A tryptophan set in a loop, between a proline and a histidine, is the most distinctive residue of this site on NirD, the small subunit of a bacterial nitrite reductase. Beside it run strands bearing a methionine, a glutamine and glutamates, and an arginine sits in another loop. The binder is a helical miniprotein of 87 residues. All structures here are models, so every effect on binding is a prediction and none is a measurement.

Target sequence: MSNFIKIANRKDIPEETGMAIDIEGKSIALFNISGNFYAIDNICKHRGGPLGEGSLEGKEVMCPWHGWQYDVTTGECLSSPSICQKKFDVKIEGDDILVDASND

Starting binder sequence: SEARRLQERFIAQLDEEAFRKILEEIVSKHPKLRILLEDERLRKELYREVIEFLKKAELENIEEMMEFIFQVALFFYRRVMRRRAAQ

Predicted complex (target, then binder):
């Protein structure tokens, strides 16, 4: 069963940027790519670096700690696609950005 | 911490000439990156980004710092190629 919760206002996230959001015991990296929003687990699979604080180029984010790079639309690691960040379903209601926090 | 102090010392000693030598080693193993070495404007821009990114990184030793520089160079290279394709 889905459980969408508001995590941000779209006006607070400029195009071609991301941010890290801690909410309800989850750490979520949210990205705005040309007006489309994507959410993945903020905790880098390598050693826990904050992906929402990483550098975003196109649909690819580089973790600030060790430089691991991910496609934010799929969660896949660029150098090893079998390694994946969890992807959250995103919904937009007005200016509210919601993610499905059900994690199942 | 000891790792943090080593990283700070590494950054302090990483001038443009030291960076150029590291980039030469990277290009020798990854020839597609040669434009980053040969174009002075791109090389200087990459150097500035490498320094900025190293300040935020969490690296334990010199080997990780060298690998990190390679990752930054790859990330920068893809940006350059993407922007050229869009022109």
């Amino acid at each position: 069963m889905s459980n969408f919760i508001k995590i941000a206002n779209r006006k607070d996230i400029p195009e071609e940027t991301g941010m890290a959001i801690d909410i309800e015991g989850k750490s979520i990296a949210l990205f705005n790519i040309s007006g489309n929003f994507y959410a993945i687990d903020n905790i880098c699979k390598h050693r826990g670096g904050p992906l929402g604080e990483g550098s975003l180029e196109g649909k690819e984010v580089m973790c600030p700690w060790h430089g691991w790079q991910y496609d934010v639309t799929t969660g896949e690691c660029l150098s090893s696609p079998s390694i994946c960040q969890k992807k959250f379903d995103v919904k937009i209601e007005g200016d509210d950005i919601l993610v499905d926090a059900s994690n199942d | 911490s000891e790792a943090r102090r080593l990283q700070e010392r590494f950054i302090a000693q990483l001038d443009e000439e030291a960076f150029r030598k590291i980039l030469e080693e990277i290009v020798s193993k990854h020839p597609k990156l040669r434009i980053l070495l040969e174009d002075e404007r791109l090389r200087k821009e990459l150097y500035r980004e490498v320094i900025e990114f190293l300040k935020k990184a969490e690296l334990e030793n010199i080997e990780e710092m060298m690998e990190f520089i390679f990752q930054v160079a790859l990330f920068f290279y893809r940006r350059v190629m993407r922007r050229r394709a869009a022109q």

Each variant is made from the template, the best design up to that point, and is compared with it. The starting binder is the first template.

## Reversing the charge at position 58

What does E58R do in the loop between the binder's fourth and fifth helices? The substitution is computed to be favorable, and this variant becomes the template.

Glu58 packs against the target's Trp65, forms a backbone-to-backbone hydrogen bond with it, and makes a backbone hydrogen bond to the target's His66. Arg58 keeps all of this, so the contacts do not explain the gain. Backbone bonds can survive a change of side chain, and arginine's long stem is well suited to lying against an aromatic ring. One possibility is that a positive charge better complements a site rich in glutamates.

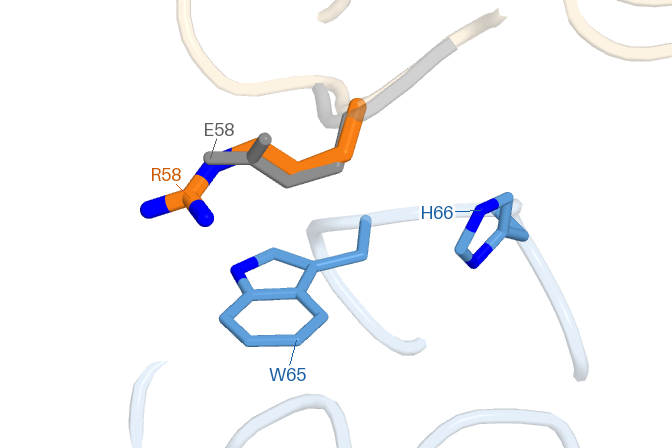
E58R is shown with the target's Trp65 and His66, the old side chain in gray, the new one in orange and target residues in blue. The close-ups each come from a single predicted structure, whose polar contacts are dashed; the text counts only contacts that most of the models share.

## Positions 7 and 53

How does the binder fare with Q7M in its first helix and F53A in its fourth? Together they are predicted to be helpful, and both are carried forward.

Neither Gln7 nor Met7 has a steady contact with the target. Phe53 packs on the target's Met62, whereas the much smaller Ala53 only grazes the target's Pro64. Meanwhile the binder's Lys56 begins to pack on that proline. Removing a bulky ring may let the fourth helix settle differently against the target's loop, but neither substitution is tested alone, so the credit belongs to the pair.

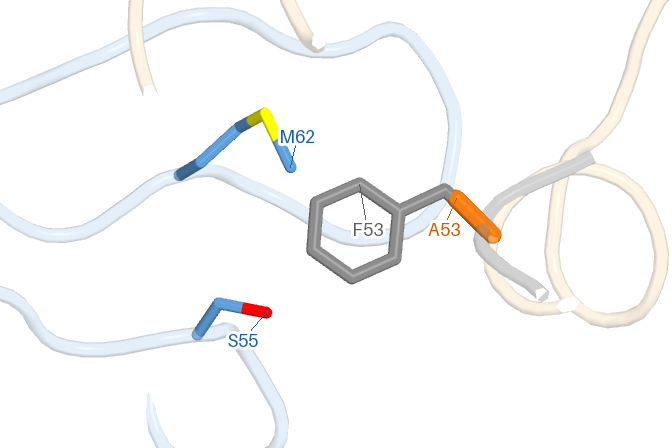
F53A is shown with the target's Ser55 and Met62.

## Alanine at position 13

What follows from Q13A, in the binder's first helix? This change is computed to be favorable, and it joins the template.

Position 13 makes no lasting contact with the target as either glutamine or alanine, so the interface offers no explanation. Alanine readily adopts a helical conformation, and the benefit may come from steadying the binder's own fold.

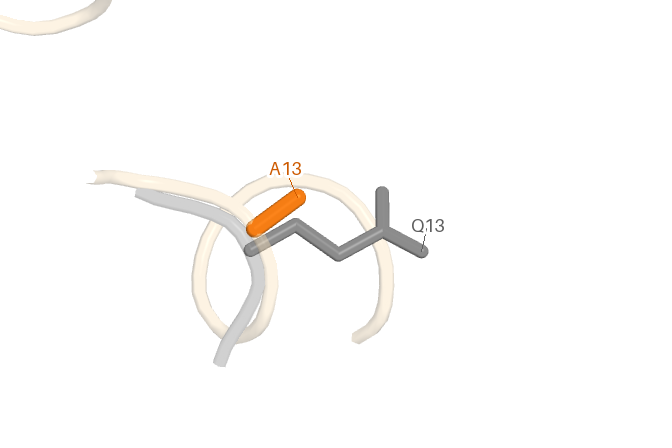
Q13A is shown with no target residue near enough to be drawn.

## Phenylalanine at position 79

What is the effect of R79F, in the binder's fifth helix? It is predicted to be very harmful, and the template keeps its arginine.

In the template, Arg79 packs against the target's Glu57, and Phe79 does the same. The contact persists, but its chemistry changes: a neutral, greasy ring replaces a positive group beside a carboxylate. Arginine can attract a nearby glutamate even without a steady salt bridge, and losing that attraction is a likely reason for the setback.

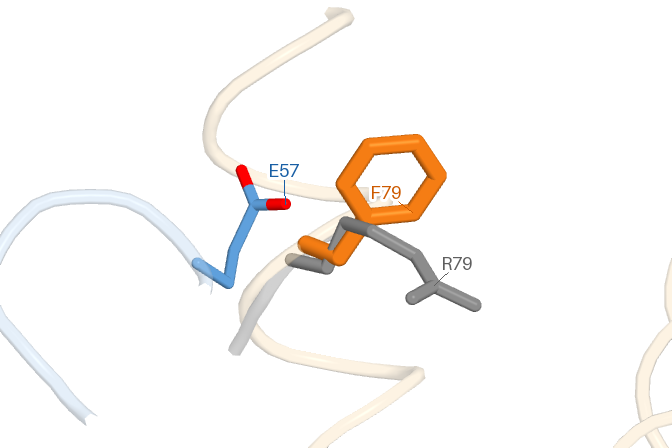
R79F is shown with the target's Glu57.

## Tyrosine at position 70

Does F70Y, also in the binder's fifth helix, make a difference? It is predicted to be harmless but brings no clear gain, so Phe70 stays.

Although this helix supplies much of the interface, neither Phe70 nor Tyr70 steadily touches the target. Tyrosine preserves the ring and adds only a hydroxyl, which the binder seems able to accommodate here.

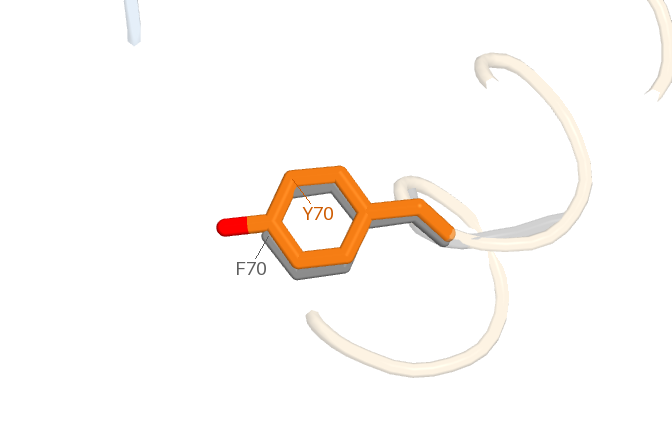
F70Y is shown with no target residue within drawing range.

## Tyrosine at position 64

What happens with E64Y, near the start of the binder's fifth helix? The variant is computed to be strongly unfavorable and is set aside.

Glu64 forms a salt bridge with the target's Arg47. Tyrosine has no negative charge to offer and finds no steady contact of its own. The binder's Glu60 pairs with Arg47 instead, yet that does not make up the loss. This suggests that the placement of the acid matters, and that a substitute bridge from another position is not equivalent.

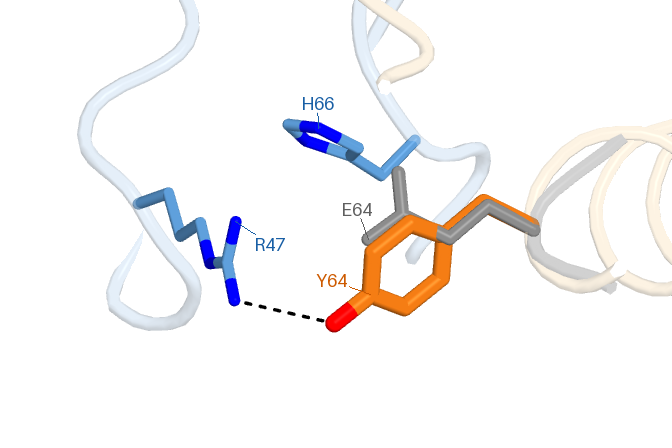
E64Y is shown with the target's Arg47 and His66.

## Reversing the charge at position 56

How does K56E, in the binder's fourth helix, compare with the template? The swap is predicted to be harmless, with essentially no change, and it is not adopted.

Lys56 packs on the target's Pro64, while Glu56 only brushes the target's Glu53, Pro64 and Trp65. Since both the charge reversal and the looser packing are tolerated, this position appears to contribute little. Positive charge is evidently not valuable everywhere on this binder.

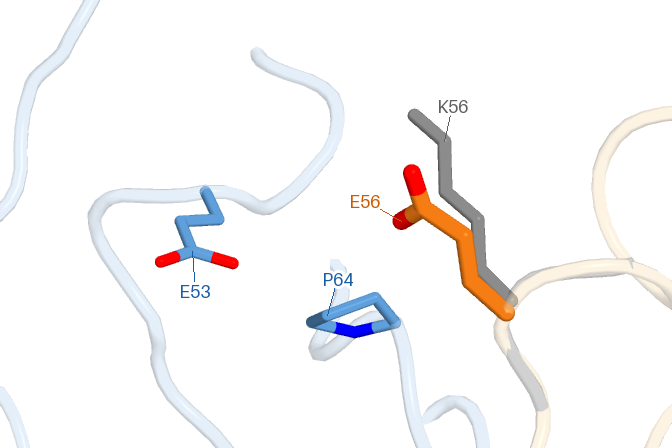
K56E is shown with the target's Glu53 and Pro64.

## Positions 35 and 74

What comes of combining I35V in the binder's third helix with L74M in its fifth? The pair is computed to be neutral, leaving the template as it is.

Neither position holds a steady contact with the target, before or after. Both substitutions exchange one hydrophobic side chain for another, and the fold probably absorbs them with little adjustment.

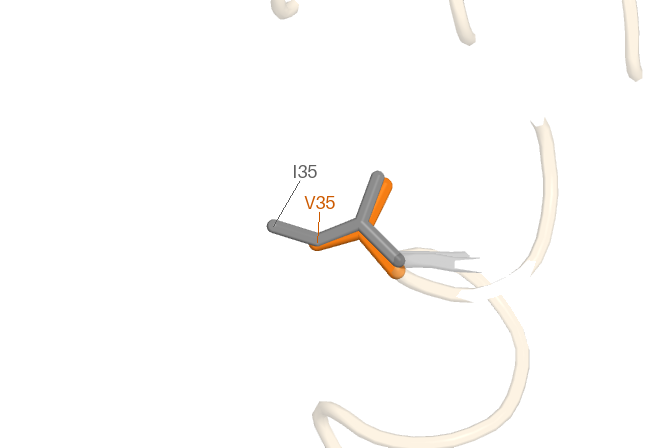
I35V is shown with no target residue close enough to appear.

## Positions 82 and 83

What do R82M and R83H do toward the end of the binder's fifth helix? Their joint effect is predicted to be severely harmful, and both arginines remain in the template.

There, Arg82 and Arg83 each form a salt bridge with the target's Glu57, and Arg82 also packs against it. Met82 and His83 both lose steady contact with the target. Methionine is uncharged, and histidine is shorter than arginine and mostly neutral at physiological pH. The loss of charge pairing is the likely cause, although the share due to each substitution is unknown.

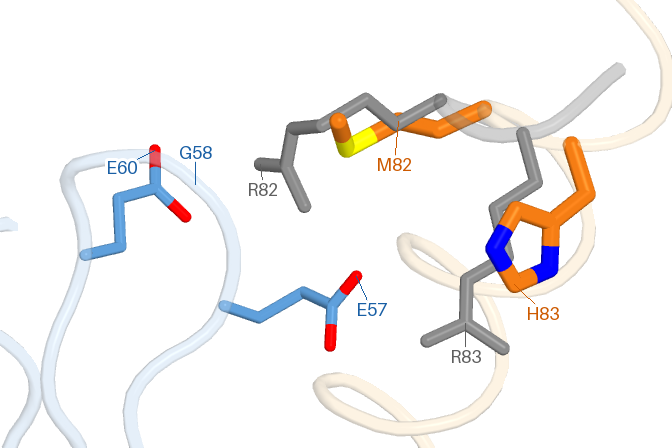
R82M and R83H are shown with the target's Glu57, Gly58 and Glu60.

## Glutamine at position 57

How does A57Q fare in the loop after the binder's fourth helix? It is computed to be highly unfavorable, so alanine is retained.

Ala57 and Gln57 alike make only glancing contact with the target's Pro64 and Trp65, which leaves the result unexplained by the contacts. A larger side chain might crowd this turn or disturb the backbone bonds made by the binder's neighboring Arg58.

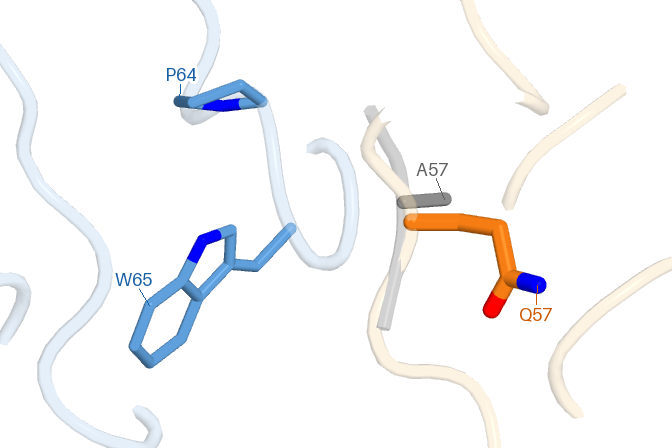
A57Q is shown with the target's Pro64 and Trp65.

## Positions 56 and 71

What results from K56L in the binder's fourth helix together with Q71E in its fifth? This combination is predicted to be very harmful, and neither substitution is kept.

Leu56 packs on the target's Pro64 just as lysine does. Gln71 packs on the target's Gly67 and hydrogen-bonds with the target's Gln69, including through the backbone. Glu71 preserves these contacts and adds a hydrogen bond to the target's Ser79, so lost contacts are not the explanation.

Unlike glutamine, glutamate cannot donate a side-chain hydrogen bond, and its charge is costly to shield from water. That, and the tolerance of K56E, casts suspicion on Q71E. Leucine at 56 is never tested alone, however, and may also contribute.

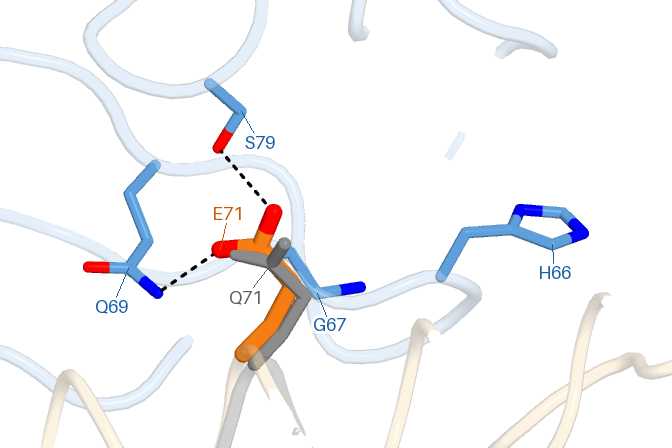
Q71E is shown with the target's His66, Gly67, Gln69 and Ser79.

## Positions 58 and 71

What is the outcome of R58M in the binder's loop with Q71P in its fifth helix? The variant is computed to be deeply unfavorable and goes no further.

The model no longer places the binder on the target with confidence, so no new contacts can be described. In the template, Arg58 engages the target's Trp65 and His66, and Gln71 engages the target's Gly67 and Gln69. Proline lacks a backbone amide hydrogen and tends to kink a helix, making it a plausible culprit. Methionine also removes the charge at 58, and the effects cannot be separated.

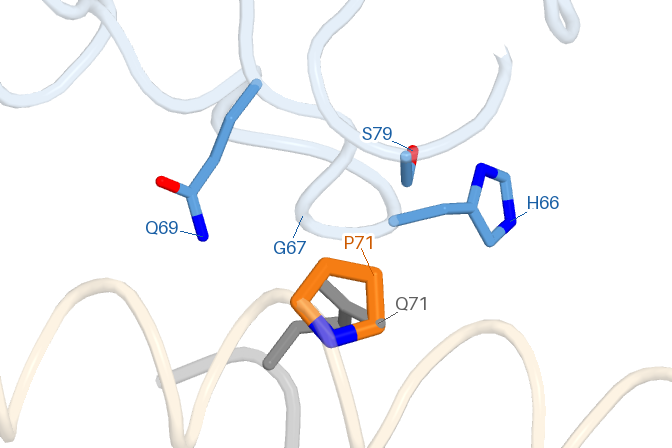
Q71P is shown with the target's His66, Gly67, Gln69 and Ser79.

## Tryptophan at position 64

What does the binder's fifth helix make of E64W? Tryptophan here is predicted to be severely harmful, and Glu64 stays in place.

Trp64 gives up the salt bridge to the target's Arg47 and instead packs against that arginine and the target's His66. The binder's Glu60 again takes over the charge pairing. Tyrosine and tryptophan fare similarly, although only tryptophan finds steady packing. Their shared lack of a carboxylate is the simplest explanation.

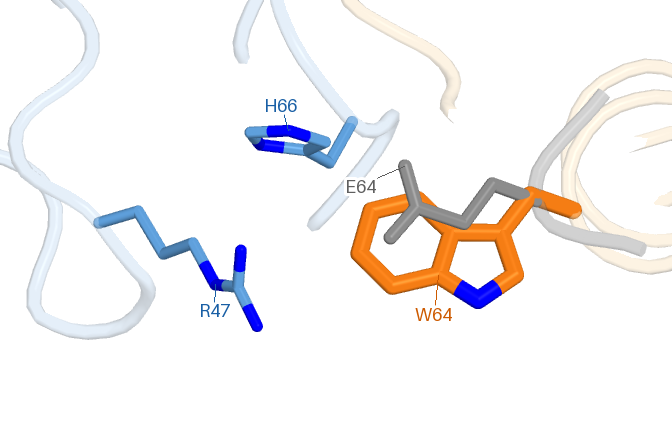
E64W is shown with the target's Arg47 and His66.

## Tyrosine at position 68

How does F68Y, in the binder's fifth helix, affect the design? It is computed to be unfavorable, and the template keeps phenylalanine.

Phe68 packs on the target's His66 and Gly67. Tyr68 retains that packing, extends it to the target's Trp65 and hydrogen-bonds to the backbone of the target's Pro64. More contacts need not mean stronger predicted binding. The hydroxyl may pay more to shed its water than the new bond returns, or it may push the ring out of its best position.

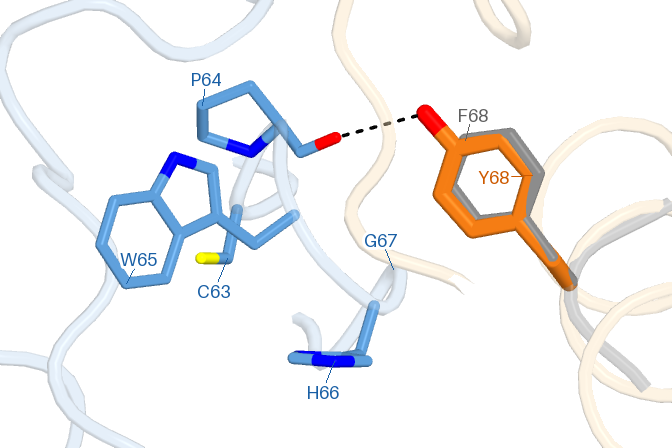
F68Y is shown with the target's Cys63, Pro64, Trp65, His66 and Gly67.

## Alanine at position 72

What does V72A do in the middle of the binder's fifth helix? The substitution is predicted to be harmful and is not carried forward.

Val72 packs on the target's Met62. Ala72 still reaches it, and the binder's Phe68 now touches it too. Alanine offers less hydrophobic surface than branched valine, so the methionine is probably covered less snugly, even with the neighboring ring's help.

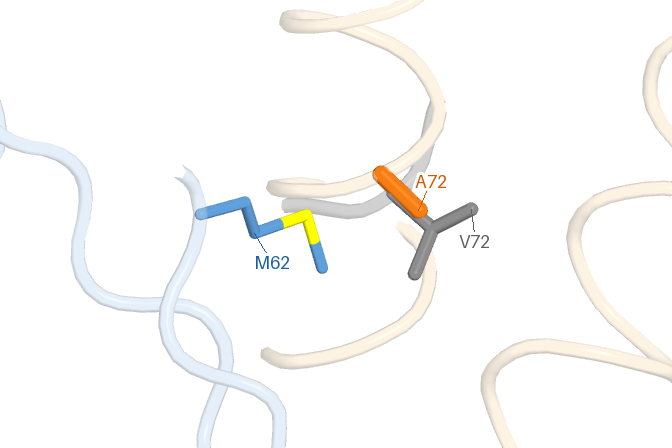
V72A is shown with the target's Met62.

## Isoleucine at position 79

How does the template respond to R79I in its fifth helix? This substitution is computed to be unfavorable, though less so than R79F, and Arg79 remains.

Ile79 packs on the target's Glu57, as arginine and phenylalanine do. Both hydrophobic replacements keep the contact and lose ground, supporting the inference that charge matters here. The contacts do not show why isoleucine costs less.

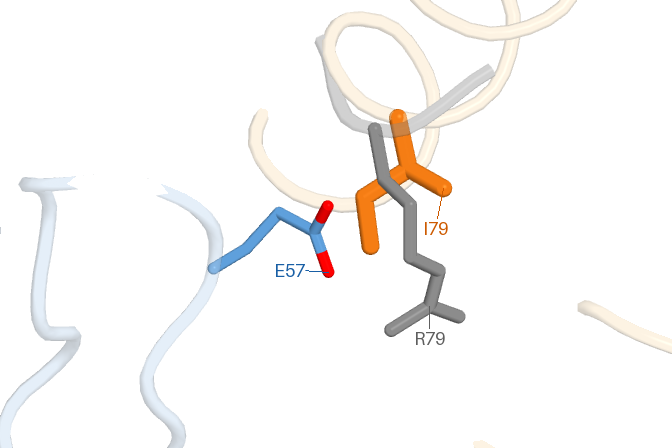
R79I is shown with the target's Glu57.

## Positions 58 and 79

What happens when R58V in the binder's loop accompanies R79H in its fifth helix? The pair is predicted to be very harmful, and the template is unchanged.

No reliable bound arrangement emerges for this variant. It replaces both the arginine lying against the target's Trp65 and the one beside the target's Glu57. Histidine's weak charge fits the pattern of other losses at 79, while short, branched valine may suit the loop poorly. Neither substitution can be assigned the blame alone.

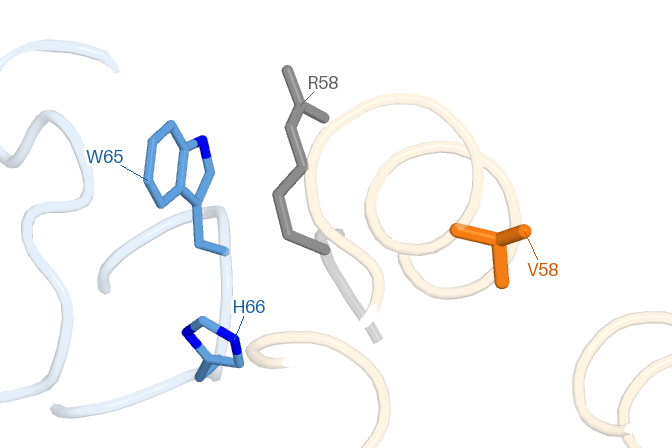
R58V is shown with the target's Trp65 and His66, with the variant laid onto the template's pose.

## Lysine at position 78

What is the effect of R78K in the binder's fifth helix? Lysine is computed to be unfavorable here, so the arginine is kept.

Arg78 forms a salt bridge with the target's Glu60 and a hydrogen bond with the target's Gln69. Lys78 makes the same contacts with the same charge, so the difference is probably one of geometry. Arginine's broad, flat guanidinium group may serve these partners together more comfortably than lysine's compact amino group can.

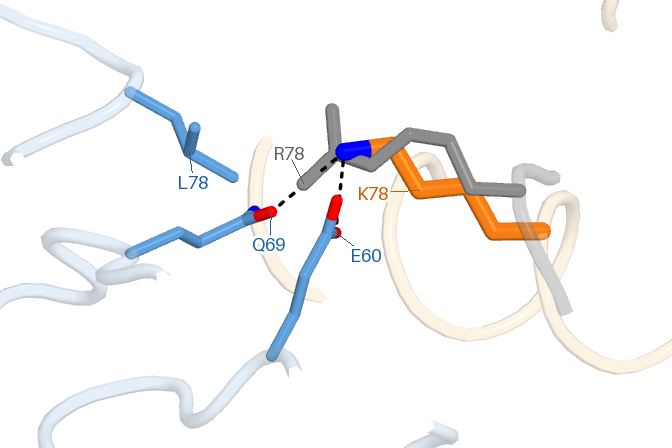
R78K is shown with the target's Glu60, Gln69 and Leu78.

## What the target wants

The best design carries Q7M, Q13A, F53A and E58R. It is computed to be far more favorable than the starting binder, and its interface is modeled with confidence.

Final binder sequence: SEARRLMERFIAALDEEAFRKILEEIVSKHPKLRILLEDERLRKELYREVIEALKKARLENIEEMMEFIFQVALFFYRRVMRRRAAQ

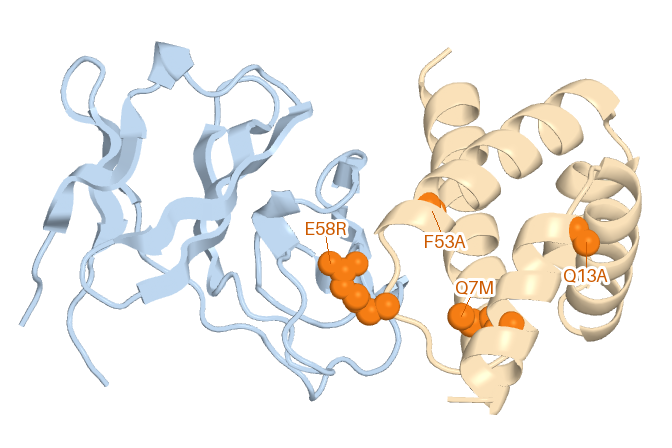
The final complex is shown with the target in pale blue, the binder in pale orange and the side chains that differ from the start as orange spheres.

The predictions favor a fifth helix with a hydrophobic center and matched charges toward either end. In the center, the binder's Phe68 lies on the target's His66 and Gly67, and Val72 covers the target's Met62. The binder's Phe75, never varied, spreads across the target's strands from Ser55 to Met62 and on to Gln69. Beside this patch, the binder's neutral Gln71 hydrogen-bonds with the target's Gln69, and both variants that replace it fare badly, though each includes another change.

At one end, the predictions favor an acid at binder position 64, facing the target's Arg47. At the other, they favor arginine at 78 for the target's Glu60 and Gln69, and arginines at 79, 82 and 83 around the target's Glu57, with the last two tested only together. Against the target's Trp65, the binder's loop does best with a small Ala57 and with Arg58, whose backbone supplies hydrogen bonds. Binder positions 35, 56, 70 and 74 appear more forgiving.

The changes to avoid are trading the charged residues at 64, 79, 82 and 83 for neutral ones, putting lysine at 78, enlarging residue 57, shrinking residue 72 and adding a hydroxyl at 68. Across these models, the right chemistry in the right place counts for more than additional contacts.